Side-chain swaps in a nanobody against a SiaC family protein

The target is a SiaC family regulatory phosphoprotein domain-containing protein from Marinoscillum.

Target sequence: MNLITNPKHEKDEKLFSIKFVEPHNLLIIKGWSITPELNTYYQATREGIIRHLTINKGLTIYFSYELLHSVTTRFLYNIVQILNQFHVLGKRVKIYWVIDQYNEQLIELGTELKALSHFSFDLSLPSTTLSSLLD

Starting nanobody, numbered sequentially along the chain: QVQLQESGGGLVQAGGSLRLSCKASGITLSSILLTWYRQAPGKERELVALIFGGGGGLTVDSVKGRFTISRDNVQNTVYLEMNNLKPEDTAVYYCNALDYRRDVNYWGQGTQVTVSS

Structure prediction before any mutation:
Amino acid sequence: MNLITNPKHEKDEKLFSIKFVEPHNLLIIKGWSITPELNTYYQATREGIIRHLTINKGLTIYFSYELLHSVTTRFLYNIVQILNQFHVLGKRVKIYWVIDQYNEQLIELGTELKALSHFSFDLSLPSTTLSSLLD
Amino acid sequence: QVQLQESGGGLVQAGGSLRLSCKASGITLSSILLTWYRQAPGKERELVALIFGGGGGLTVDSVKGRFTISRDNVQNTVYLEMNNLKPEDTAVYYCNALDYRRDVNYWGQGTQVTVSS
Repeated sequence: MNLITNPKHEKDEKLFSIKFVEPHNLLIIKGWSITPELNTYYQATREGIIRHLTINKGLTIYFSYELLHSVTTRFLYNIVQILNQFHVLGKRVKIYWVIDQYNEQLIELGTELKALSHFSFDLSLPSTTLSSLLD
Repeated sequence: QVQLQESGGGLVQAGGSLRLSCKASGITLSSILLTWYRQAPGKERELVALIFGGGGGLTVDSVKGRFTISRDNVQNTVYLEMNNLKPEDTAVYYCNALDYRRDVNYWGQGTQVTVSS
């Protein structure tokens, strides 16, 4: 299931996208948003992650946030807890926390999430690699 | 108000079977992630099995083939069927429900399982 926001419908908002590529066990979340629907997107994504991992062998998730919102932070802590459970159940889980440019808040949160993770959690710099995967 | 109540524990000989139940009230099972944990004396609580939505359950490797998690949406109850029990399965067993939409965890009070040699 692929969730993509259309940039042309968000004149006054930042681009935010969620792309779930099930055949490749891959989920990509990039950008940021303050849209009222953000929590709904996160609820759907969380359910999708859980459903995917009950059926499939693993999941690799790329997070490439530009700005943090409290809803996003809450979602991320919840996701790490869920992924720890699936890791214990033998699922192959990995997070790439991608930081384009120096951003102390993103580094700090990524470091905190990594410390809570029992699975592979990497802080990665180049969003250029992420763009290549999407293209 | 959400409540979880475990039952079905007890004393059993090695090789025996037990069926644990976790009855939920105040929440519907179809919308939550349900997990069985256990805690042996002097050890940390550990995950045993998990079930979500309409999917099948998952168990950790140490109990695979011996334990089965299932649910009954009509009775709003989750079960843990434990076969070929071993002394190392002795623990207090806890049911946990994660309401992933509200990001809230609920715990039962636990039920004792004791497996004698």

Every structure and binding effect described here is computed rather than measured.

1. Here F52R with Y100F sharply lowers predicted binding. In the starting binder, Phe52 of CDR2 lies against the target's Glu47, Ile50 and Arg51, while Tyr100 of CDR3 covers target Arg46, Glu47 and Ile50. The mutant cannot be placed reliably, so repulsion between the new arginine and target Arg51 is only a possible cause.

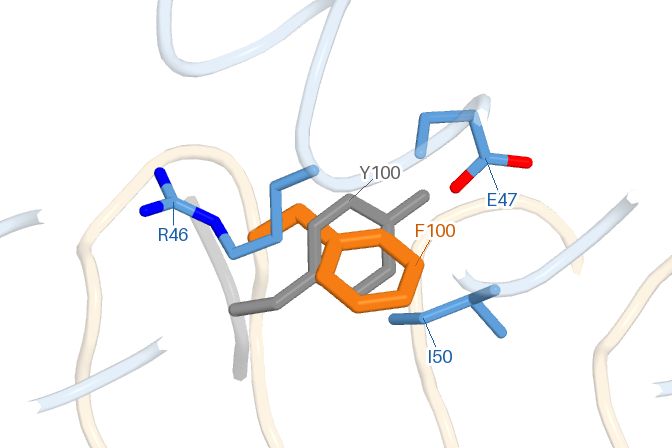
Y100F beside target Arg46, Glu47 and Ile50, with the old side chain gray, the new one orange and target residues blue. Dashes in these pictures mark polar contacts in a single prediction; the discussion ignores those that don't recur across predictions.

2. Grafting T59R and R101H onto the parent sequence, still the starting design, loosens its predicted grip. Binder position 59 in CDR2 only grazes target Leu89 with either residue. In CDR3, His101 stays near target Gln43 and Arg46 but loses the arginine's faint contact with target Glu47, perhaps giving up a charge attraction.

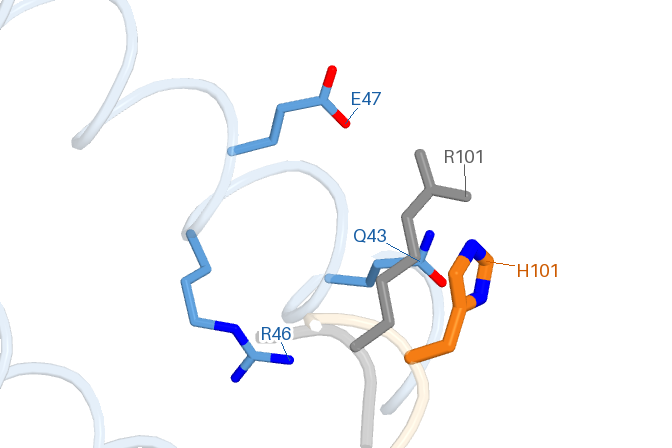
R101H with target Gln43, Arg46 and Glu47.

3. F52H with L98N, compared with the parent sequence, produces much tighter predicted binding. Binder His52 keeps target Ile50 while releasing Glu47 and Arg51, and Asn98 in CDR3 only brushes target Ile82, where leucine had packed. Reduced contact does not explain the gain, although polar side chains may better suit the charged surface nearby. Both swaps are carried forward.

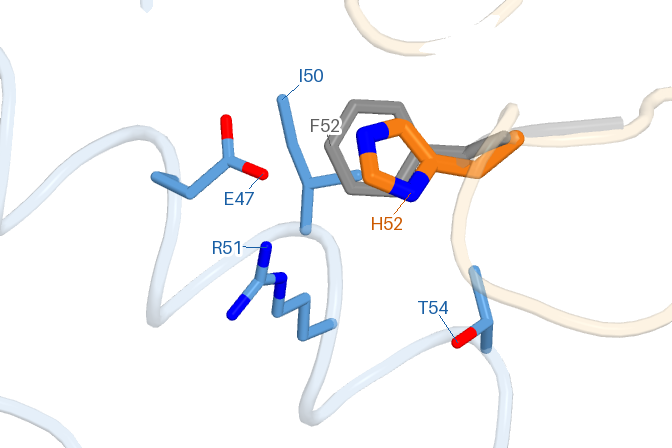
F52H with target Glu47, Ile50, Arg51 and Thr54.

4. Here L58Y with Y100I greatly lowers predicted binding. In the parent sequence, Leu58 of CDR2 nestles against target Phe86, Leu89 and Lys91, and Tyr100 now hydrogen-bonds to target Glu47. Tyrosine may crowd the first site, and isoleucine has no polar group for the second, but the mutant yields no dependable complex to check.

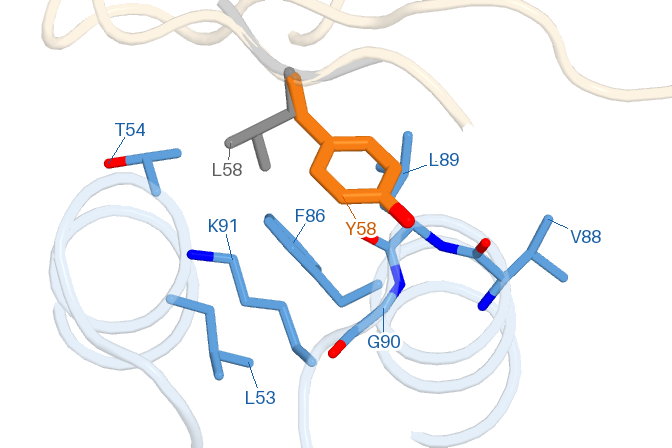
L58Y overlaid on the parent complex, near target Phe86, Leu89 and Lys91.

5. Adding L33Y and Y100F to the parent sequence markedly loosens its modelled grip. In CDR1, Tyr33 retains target Ile50 but trades Ile82 for packing and a hydrogen bond with Gln85. Binder Phe100 keeps its backbone bond to target Arg46 but, lacking a hydroxyl, loses the bond to Glu47. These losses may outweigh new packing elsewhere, on target Val88 and Arg51.

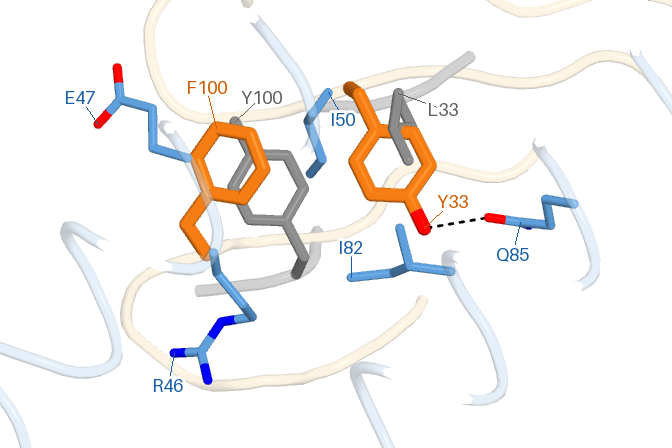
Y100F and L33Y with target Arg46, Glu47, Ile50, Ile82 and Gln85.

6. Y100F with R101Q, set against the parent sequence, gives roughly equivalent predicted binding. Binder Phe100 shifts onto target Tyr42, Gln43, Arg46, Phe75 and Asn78, while Gln101 bonds to target Gln43 but lacks the salt bridge Arg101 made with Glu47. New hydrogen bonds from binder Asn98 to target Arg46 and Asn78 may compensate. Neither swap is kept.

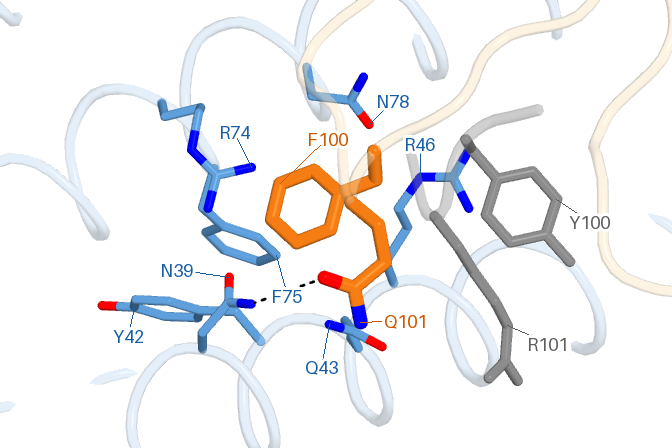
Y100F and R101Q with target Tyr42, Gln43, Arg46, Phe75 and Asn78.

7. Here T35L with D103Q keeps predicted binding about steady. Binder position 35 in CDR1 skims target Gln85 before and after. In CDR3, Gln103 rests on target Asn78, to which aspartate had hydrogen-bonded, and framework Leu47 picks up target Val88. The exchanges appear to balance, and the parent sequence stands.

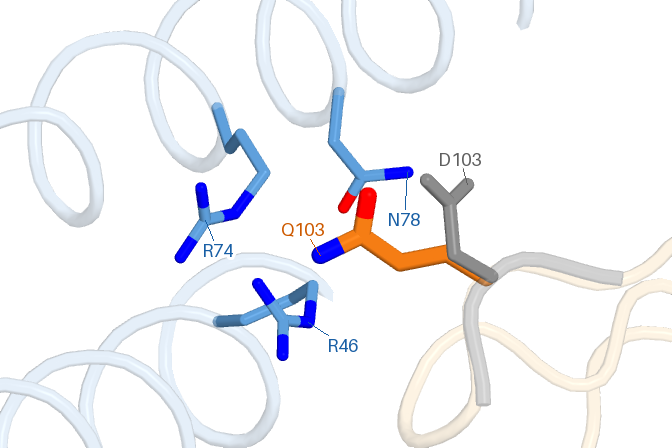
D103Q with target Arg46, Arg74 and Asn78.

8. Grafting R101Y and D103E onto the parent sequence improves its predicted grip. Binder Tyr101 leans on target Gln43, giving up the salt bridge to Glu47. Binder Glu103, a methylene longer than aspartate, replaces a hydrogen bond to target Asn78 with packing there and salt bridges to Arg46 and Arg74. That reach plausibly drives the gain, though neither swap is tested alone. Both are carried forward.

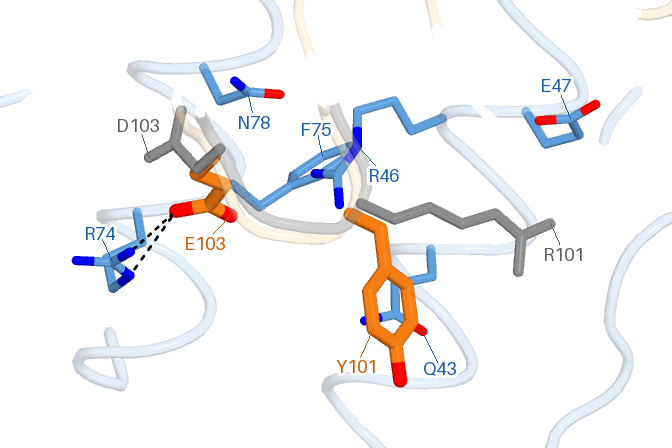
D103E and R101Y with target Gln43, Arg46, Glu47, Arg74 and Asn78.

9. L50I with L58V, compared with the parent sequence, produces looser predicted binding. In CDR2, Ile50 meets target Gln85, Phe86 and Leu89 as leucine did, but the shorter Val58 loses target Phe86 and touches Thr54 instead. Side chains branched close to the backbone may fill this hydrophobic patch less well.

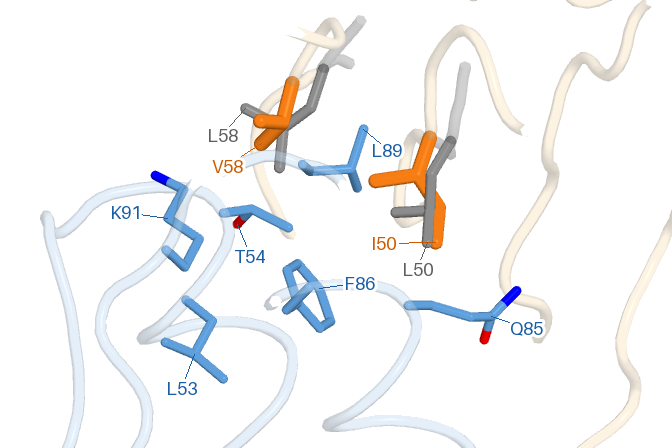
L58V and L50I with target Thr54, Gln85, Phe86, Leu89 and Lys91.

10. Here H52Y with Y100S lowers predicted binding. Binder Tyr52 holds only target Ile50, whereas histidine in the current parent sequence also meets Arg51 and hydrogen-bonds to Glu47. Binder Ser100 bonds to target Gln43 and Arg46 but seems too small to reach Ile50 or Glu47. Target Arg46 also gains a bond to binder Asn98 and loses its salt bridge with Glu103.

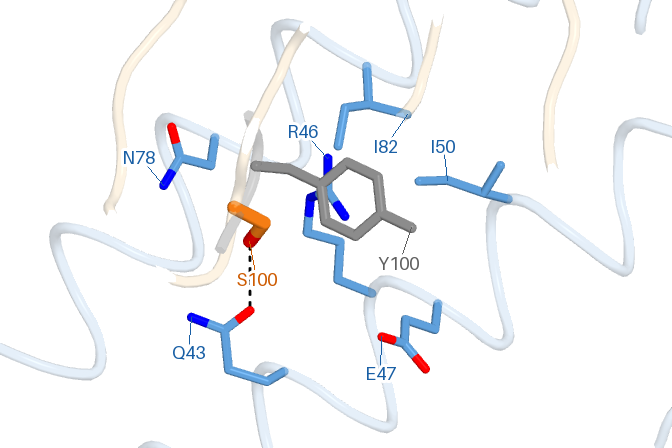
Y100S with target Gln43, Arg46, Glu47 and Ile50.

11. Introducing G56K and L58F into the parent sequence loosens its computed grip. In CDR2, Gly56 lightly touches target Thr54, while Lys56 finds no lasting partner. Binder Phe58, like valine before it, exchanges target Phe86 for Thr54, which suggests that shape matters here as well as hydrophobicity.

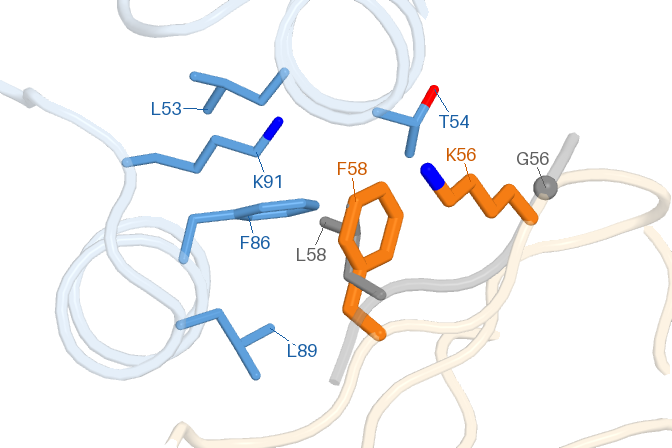
L58F and G56K with target Thr54, Phe86, Leu89 and Lys91.

12. N98D with Y100K, relative to the parent sequence, produces far looser predicted binding. Binder Asp98 forms a salt bridge with target Arg46, but binder Glu103 loses its own, so the arginine merely changes partners. Binder Lys100 lies along Arg46 without the tyrosine's hydrogen bonds or its contact with target Ile50. A positive charge beside that arginine is probably costly too.

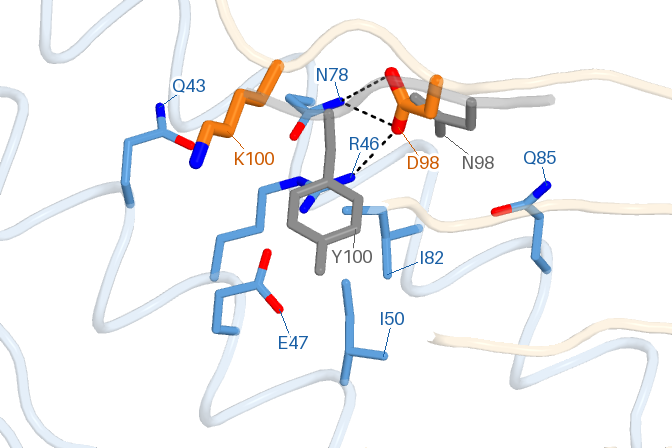
Y100K and N98D with target Arg46, Glu47, Ile50 and Ile82.

13. Here L33Y with Y100R steeply lowers predicted binding. The swaps replace the binder leucine that rests on target Ile82 and the tyrosine that engages target Arg46, Glu47 and Ile50. No trustworthy arrangement emerges for this mutant, so crowding at position 33 and repulsion from Arg46 remain conjectures.

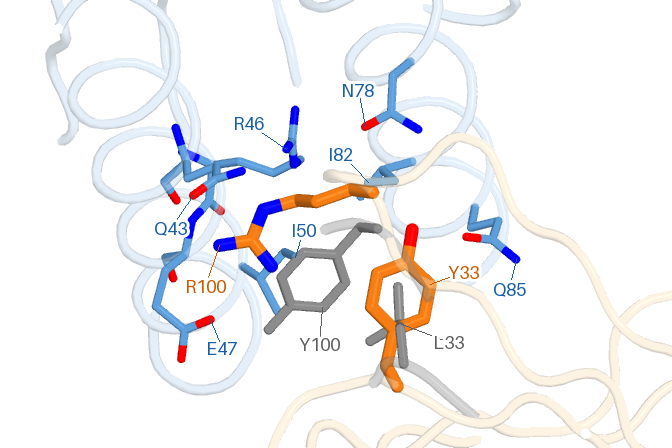
Y100R and L33Y overlaid on the parent complex, near target Arg46, Glu47, Ile50 and Ile82.

14. Grafting G56A and Y101R onto the parent sequence improves its modelled grip. The restored binder Arg101 regains its backbone hydrogen bond to target Gln43 and its salt bridge with Glu47. Binder Ala56 makes no persistent contact, so arginine is the likelier contributor, although alanine could stiffen CDR2. Both swaps are carried forward.

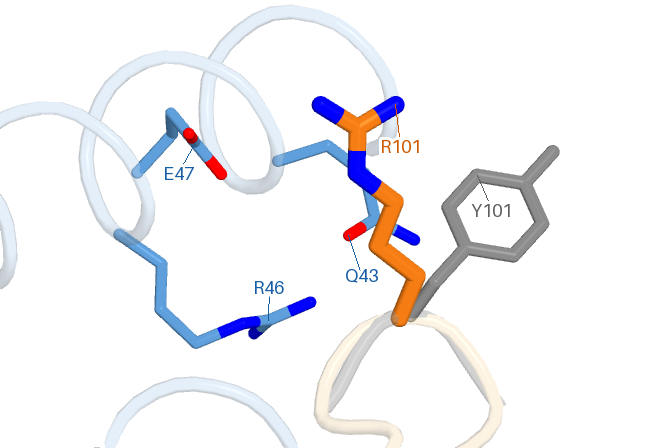
Y101R with target Gln43, Arg46 and Glu47.

15. H52R with R101D, compared with the parent sequence, produces much looser predicted binding. Binder Arg52 pairs with target Glu47 but also sits close to the like charge of Arg51. Binder Asp101 pairs with target Arg46 while abandoning Gln43 and Glu47. On a helix of mixed charge, new salt bridges apparently need not repay the accompanying repulsion and lost contacts.

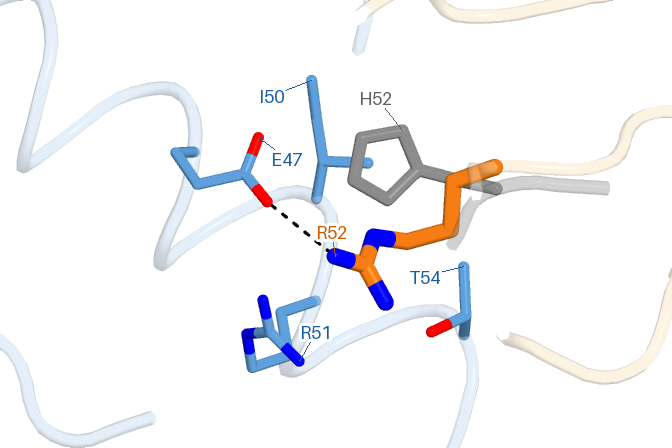
H52R with target Glu47, Ile50, Arg51 and Thr54.

16. Here L58Q with E103Q strongly lowers predicted binding. Binder Gln58 hydrogen-bonds to the backbone of target Thr54 but leaves Phe86 and Lys91, and binder Leu47 slips off target Val88. Binder Gln103 settles against target Arg74 and Asn78, which glutamate only skims in this parent sequence, but carries no charge. Lost nonpolar packing and weaker electrostatic attraction may both contribute.

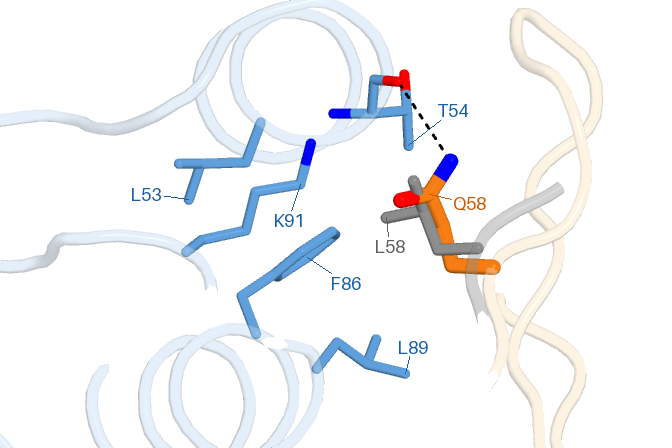
L58Q with target Thr54, Phe86, Leu89 and Lys91.

17. Placing L50Y and L58D in the parent sequence severely loosens its predicted grip. Both binder leucines had covered target Phe86 and Leu89. A bulky ring and a carboxylate that must shed water are plausibly poor partners for that patch, but the mutant's placement is too uncertain to show this.

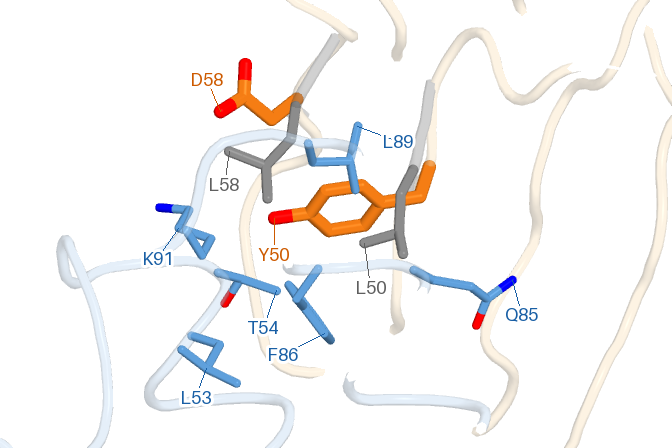
L50Y and L58D overlaid on the parent complex, near target Gln85, Phe86, Leu89 and Lys91.

18. H52S with E103D, set against the parent sequence, gives far looser predicted binding. Binder Ser52 only grazes target Ile50 and Thr54, whereas histidine lay against Ile50 and Arg51. Binder Asp103 touches target Arg74 without forming a salt bridge. Both side chains are shortened, and either loss of reach could be responsible.

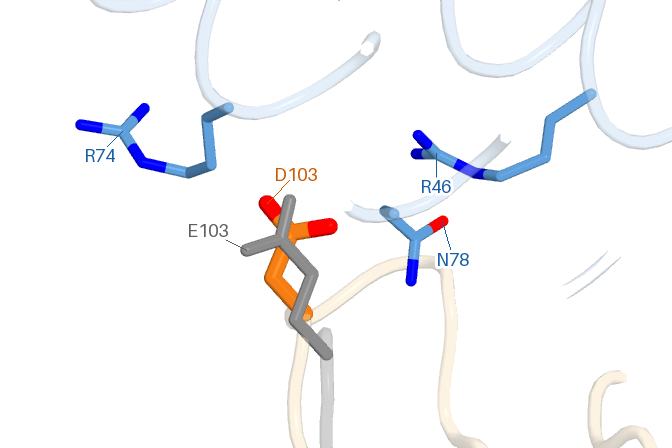
E103D with target Arg46, Arg74 and Asn78.

The best design is mutant 14, which differs from the start by F52H, G56A, L98N and D103E. It is predicted to bind far better than the starting nanobody, and its interface is modelled with confidence.

Final sequence: QVQLQESGGGLVQAGGSLRLSCKASGITLSSILLTWYRQAPGKERELVALIHGGGAGLTVDSVKGRFTISRDNVQNTVYLEMNNLKPEDTAVYYCNANDYRREVNYWGQGTQVTVSS

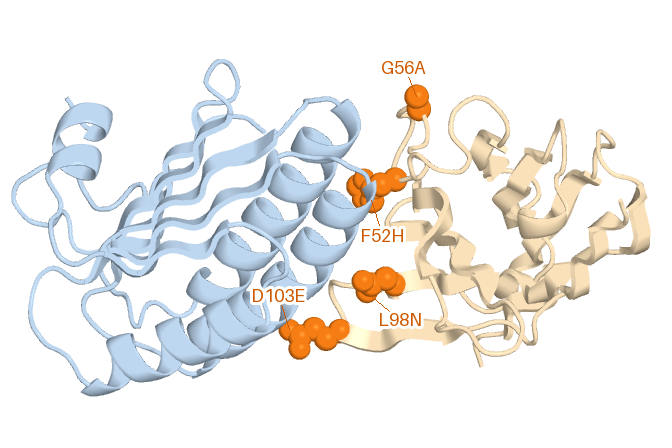
The final complex, with the target pale blue, the binder pale orange and side chains that differ from the start as orange spheres.

The predictions favor a binder that serves both a nonpolar and a charged surface on this target. On the nonpolar side, binder Leu33 meets target Ile82, while binder Leu47, Leu50, Leu58 and Val60 together cover target Phe86, Val88 and Leu89. Framework Tyr37 adds a hydrogen bond to target Gln85. Leucine looks especially apt at position 58, since every mutant replacing it fares worse, though always with a second swap.

On the charged side, the predictions favor binder His52 against target Ile50 and Arg51, binder Tyr100 across target Arg46, Glu47 and Ile50, and binder Arg101 paired with target Glu47. They also favor a neutral, polar Asn98 in the binder, and Glu103 near target Arg46 and Arg74, although its salt bridges do not persist in the final model.

With the caution that paired swaps demand, the predictions argue against tyrosine at binder position 33, arginine, tyrosine or serine at 52, an acid at 101, and replacing Leu50 or Leu58. They also disfavor nonaromatic residues at 100, where even phenylalanine holds level only alongside Gln101.